The target, a DUF2969 domain-containing protein from Loigolactobacillus: MAKQPTKIELKLQDEQLAGKTVQAVFDGKKQIGTIEEVDARHFQVLRPSGDTFIARSFNDGLNELIMAYHLHK

The starting nanobody: EVQLVESGGGVVQPGGSLRLSCAASGFTISSYSMYWYRQAAGIERELIASIYSDDSIHYVDSVKGRFTISRDNSENTMYLQMNSLRAEDTGLYYCAAQRFSIRGNIIIILALYWGQGTLVTVSS

The site has two parts. A target helix presents D60, L62, N63, I66 and M67 to the nanobody's CDR loops and framework, while a target strand pairs with CDR3 through backbone hydrogen bonds at I8, L10 and L12. Numbering is sequential along each chain, not by an antibody scheme. All structures and binding outcomes here are computed rather than measured.

The first trial, Y113F in CDR3, leaves predicted binding essentially unchanged. Without its hydroxyl, the ring still rests on target P5 but no longer on Q4. The starting design remains the current lead, which only an improvement displaces.

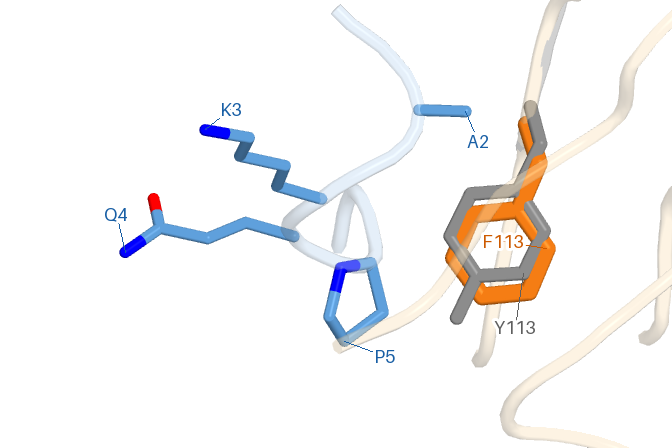
Y113F near target Q4 and P5, with the old side chain gray, the new one orange and target residues blue. The close-ups each come from a single predicted structure, whose polar contacts are dashed; some don't hold up in repeat predictions, and the text doesn't count them.

H58Y in CDR2 is predicted to improve binding. Both rings lie against target F53, but binder S50 and Y52 now hydrogen-bond to target E64, so the larger ring may seat the whole loop better. This becomes the current lead.

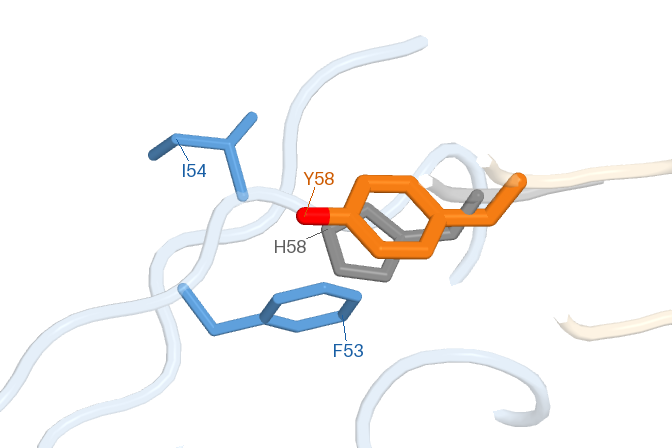
H58Y beside target F53 and I54.

With N105L and I107T in CDR3, predicted binding is much weaker. Both original residues pair with the target strand, and I107 nestles against target L10, L12 and L62. Threonine may suit those leucines poorly, but the variant cannot be placed reliably enough to tell.

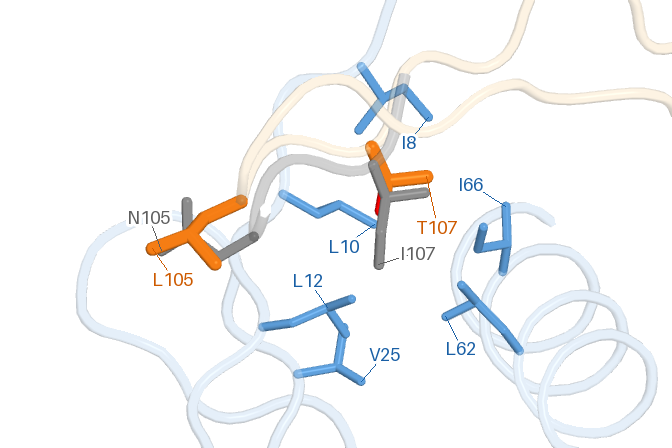
N105L and I107T with target L10, L12 and L62.

The CDR3 combination F100V, I106F and L110Y is computed to be unfavorable. The pose shifts: F106 pairs with target L12, and position 110, previously without a steady contact, pairs with target I8 and hydrogen-bonds to H70. V100 loses target N63. The strand pairing appears to slip by one residue, so new contacts need not mean a better fit.

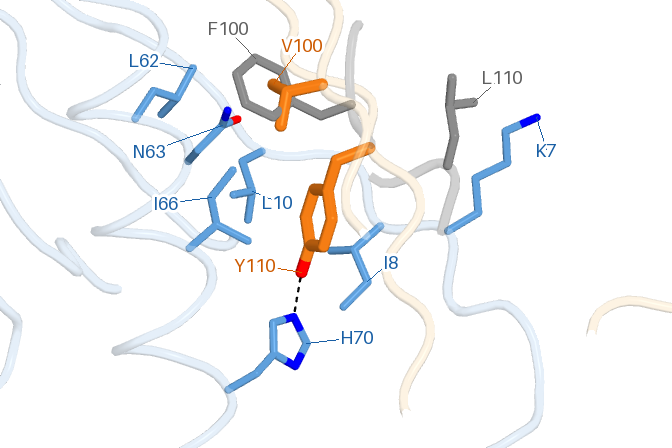
L110Y and F100V with target I8, L62, I66 and H70.

Together, Y52S in CDR2 and Q98L and I107Y in CDR3 are predicted to impair binding severely. Serine gives up Y52's hold on target D60, N63 and E64, and leucine drops Q98's hydrogen bonds to target N63. Y107 reaches that asparagine but leaves target L12. No single replacement can be blamed.

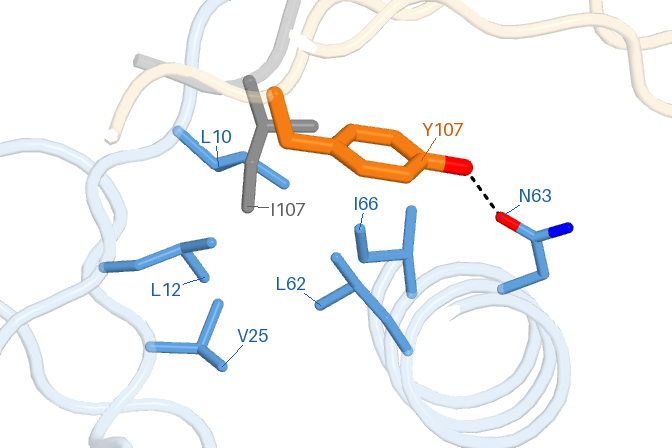
I107Y among target L10, L12, L62 and N63.

Predicted binding is reduced by F100V alone. Valine still touches target N63 and I66 but loses L62, suggesting that this stretch of helix needs the reach of the phenyl ring.

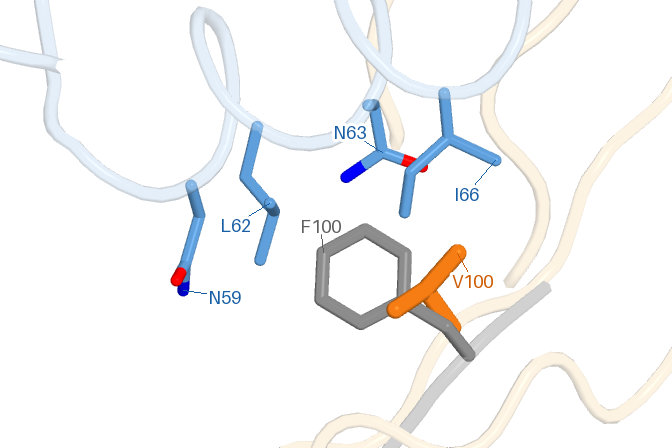
F100V against target L62, N63 and I66.

Pairing Y58V with I109L in CDR3 weakens predicted binding. Valine loses target F53 and only grazes R56. L109 keeps its backbone bond to target I8, but its side chain trades target L10 for H70. Either loss could matter.

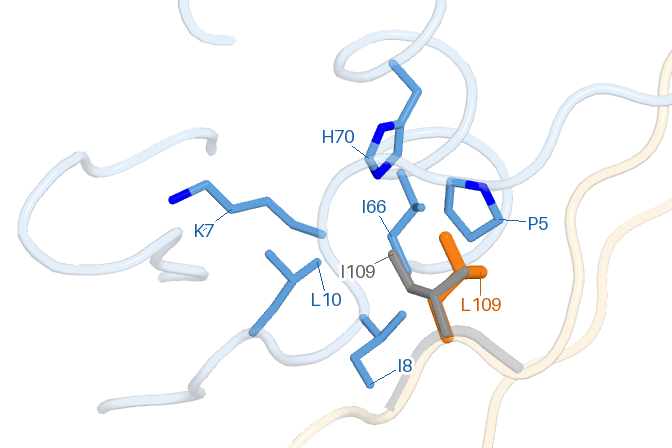
I109L near target I8, L10, I66 and H70.

Y52S, Y58N and Q98Y are computed to be highly unfavorable. They remove two CDR2 rings that contact the target and put a bulky one where glutamine meets the helix. With no trustworthy model of this complex, the cause stays uncertain.

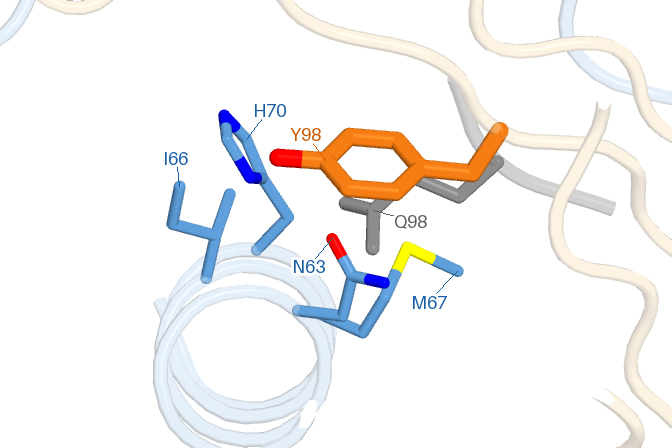
Q98Y with target N63, I66 and M67.

For Q98V, N105F and I106W, predicted binding is weaker. Valine keeps target M67 but loses N63 and I66, and F105 retains only the backbone bond to target L12. W106 covers target E9 and K11 as before. Valine may be too short, though this trial does not isolate it.

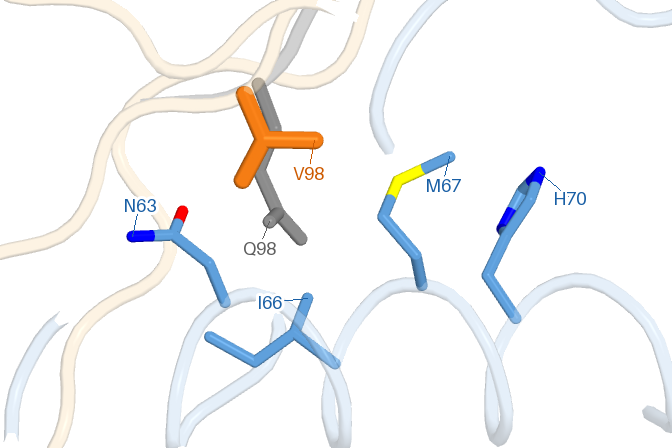
Q98V facing target N63, I66 and M67.

On its own, I109T is predicted to impair binding. Threonine adds a hydrogen bond to the backbone of target I8 but loses side-chain contact with I8 and L10. Nonpolar bulk between strand and helix seems worth more than the extra bond.

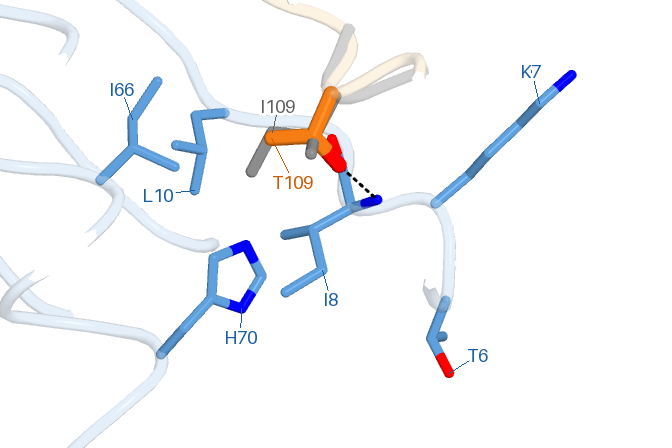
I109T with target I8, L10 and I66.

I108R in CDR3 makes no appreciable difference to predicted binding. Isoleucine only brushes target I8 and E9, whereas arginine forms a salt bridge with E9. Such pairs often gain little when water competes for the charges, which may apply here. The replacement is not kept.

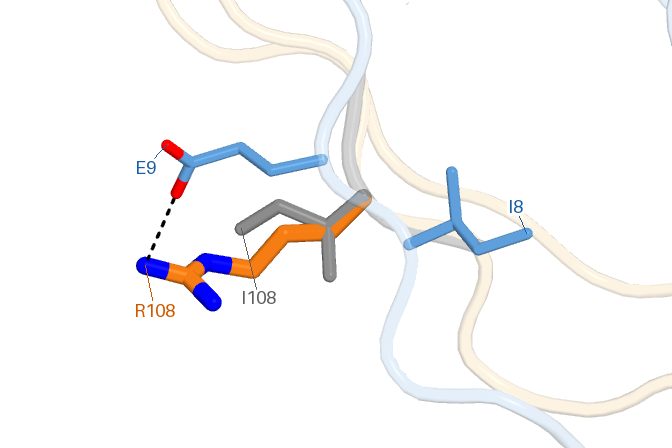
I108R beside target I8 and E9.

Predicted binding is reduced with N105D, I106W and I109T. D105 moves its side-chain contact from target L12 to K11, and W106 adds target L10, but T109 keeps only its backbone bond. Since I109T is unfavorable alone, it plausibly contributes.

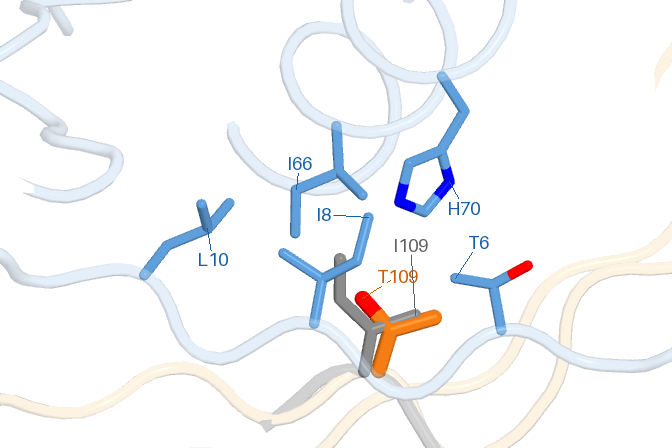
I109T near target I8, L10, I66 and H70.

S56N in CDR2 and I106T are computed to be favorable. Binder N56 preserves the hydrogen bond to target D60 and adds contact with target R56. T106 still touches target E9 and now hydrogen-bonds to K11. Both offer polar groups to charged neighbors, and both join the current lead.

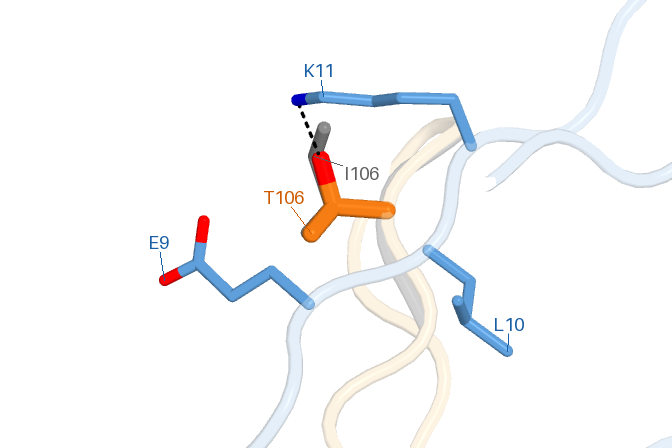
I106T alongside target E9 and K11.

Predicted binding is stronger with S53A in CDR2, Q98L and I108T. L98 exchanges its predecessor's hydrogen bonds to target N63 for close packing, while keeping I66 and M67, nonpolar partners that should suit leucine. T108 settles against target K7, and position 53 has no steady contact either way. All three are carried forward, and Q98L's earlier failure now looks dependent on its context.

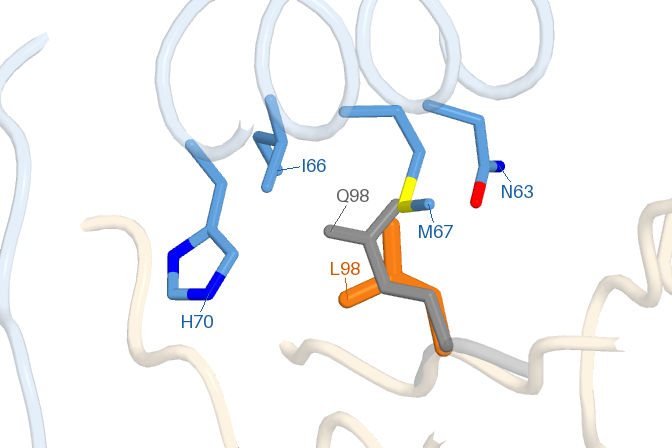
Q98L against target N63, I66 and M67.

Combining S33I in CDR1 with D54E and Y58N in CDR2 sharply reduces predicted binding. Isoleucine cannot reproduce serine's hydrogen bond to target N63. E54 escapes the like charge of target D60 but loses a hydrogen bond to target S57, and N58 abandons target F53 to bond with D60. These losses may add up.

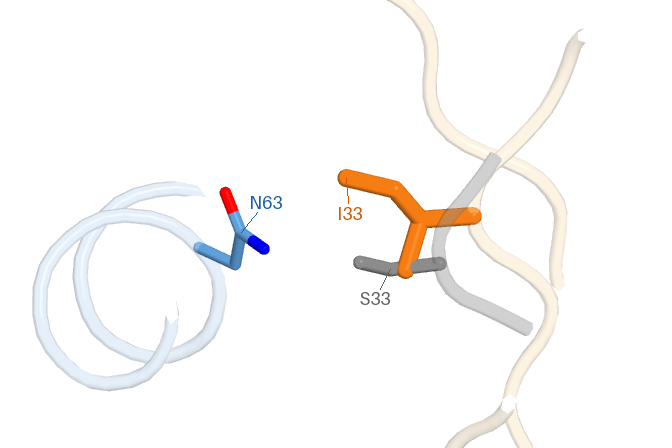
S33I next to target N63.

With N105S and T106I, predicted binding is about the same, so the current lead stands. Serine holds target L12 just as asparagine does, while isoleucine loses the hydrogen bond to target K11. That bond looks dispensable, hinting that S56N may matter more in the earlier pair.

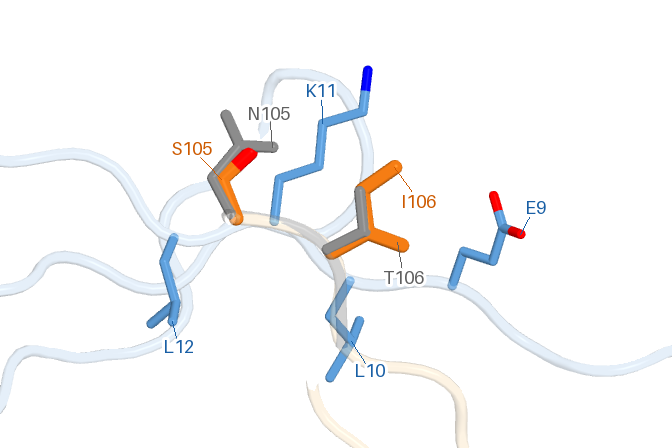
N105S and T106I along target E9, K11 and L12.

Y35P in CDR1, with R99G and A111G in CDR3, is predicted to improve binding, and all three are kept. Proline gives up tyrosine's hydrogen bond to target N63 and most of its contact with M67. Neither glycine contacts the target steadily, and their predecessors offer only A111's faint touch on target Q4. Framework W114 gains packing and a hydrogen bond at target H70, perhaps because the loops settle differently, but the replaced residues' own contacts do not explain the gain.

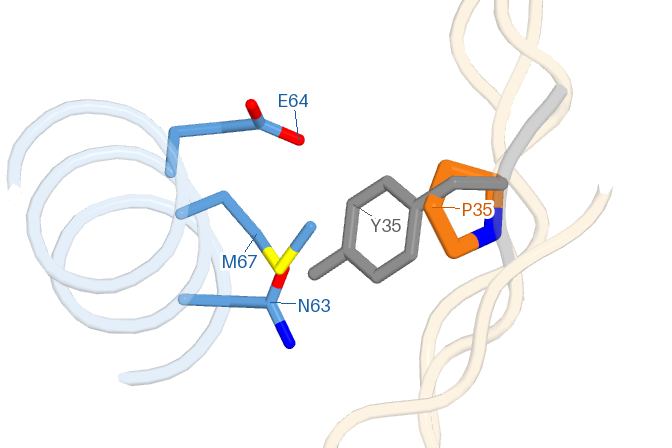
Y35P near target N63, E64 and M67.

The best design carries Y35P, S53A, S56N, H58Y, Q98L, R99G, I106T, I108T and A111G. Its interface is modelled with confidence, and its predicted binding is far stronger than at the start.

Its sequence: EVQLVESGGGVVQPGGSLRLSCAASGFTISSYSMPWYRQAAGIERELIASIYADDNIYYVDSVKGRFTISRDNSENTMYLQMNSLRAEDTGLYYCAALGFSIRGNTITILGLYWGQGTLVTVSS

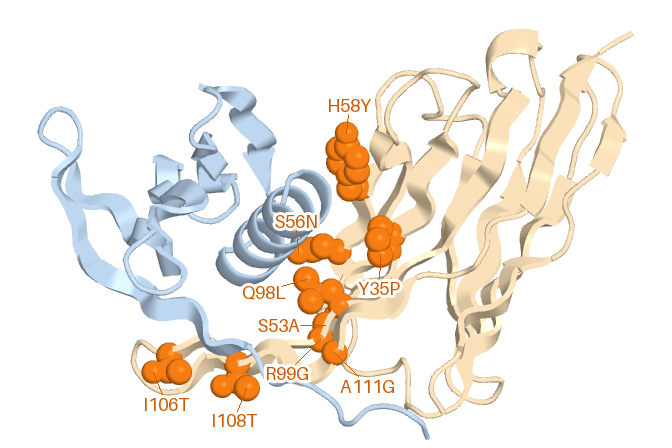
The final complex, with the target pale blue, the binder pale orange and side chains that differ from the start as orange spheres.

Against this target, the predictions favor a CDR3 whose backbone at 105, 107 and 109 pairs with target L12, L10 and I8, backed by substantial nonpolar side chains. The evidence is clearest for binder F100 and I109, while I107 and L98 are supported only by combined replacements. Farther along the helix, binder Y37, L112 and W114 cover the patch around target M67. In CDR2 the predictions favor tyrosine at 58 against target F53, and probably tyrosine at 52, with binder S33 and N56 supplying hydrogen bonds to target N63 and D60.

Binder positions 106, 108 and 113 appear more forgiving. The changes to avoid are shrinking F100, making I109 polar and, less certainly, stripping the CDR2 rings, replacing I107 or shifting the strand pairing. An added hydrogen bond or salt bridge is no guarantee of stronger predicted binding, especially when it costs nonpolar packing.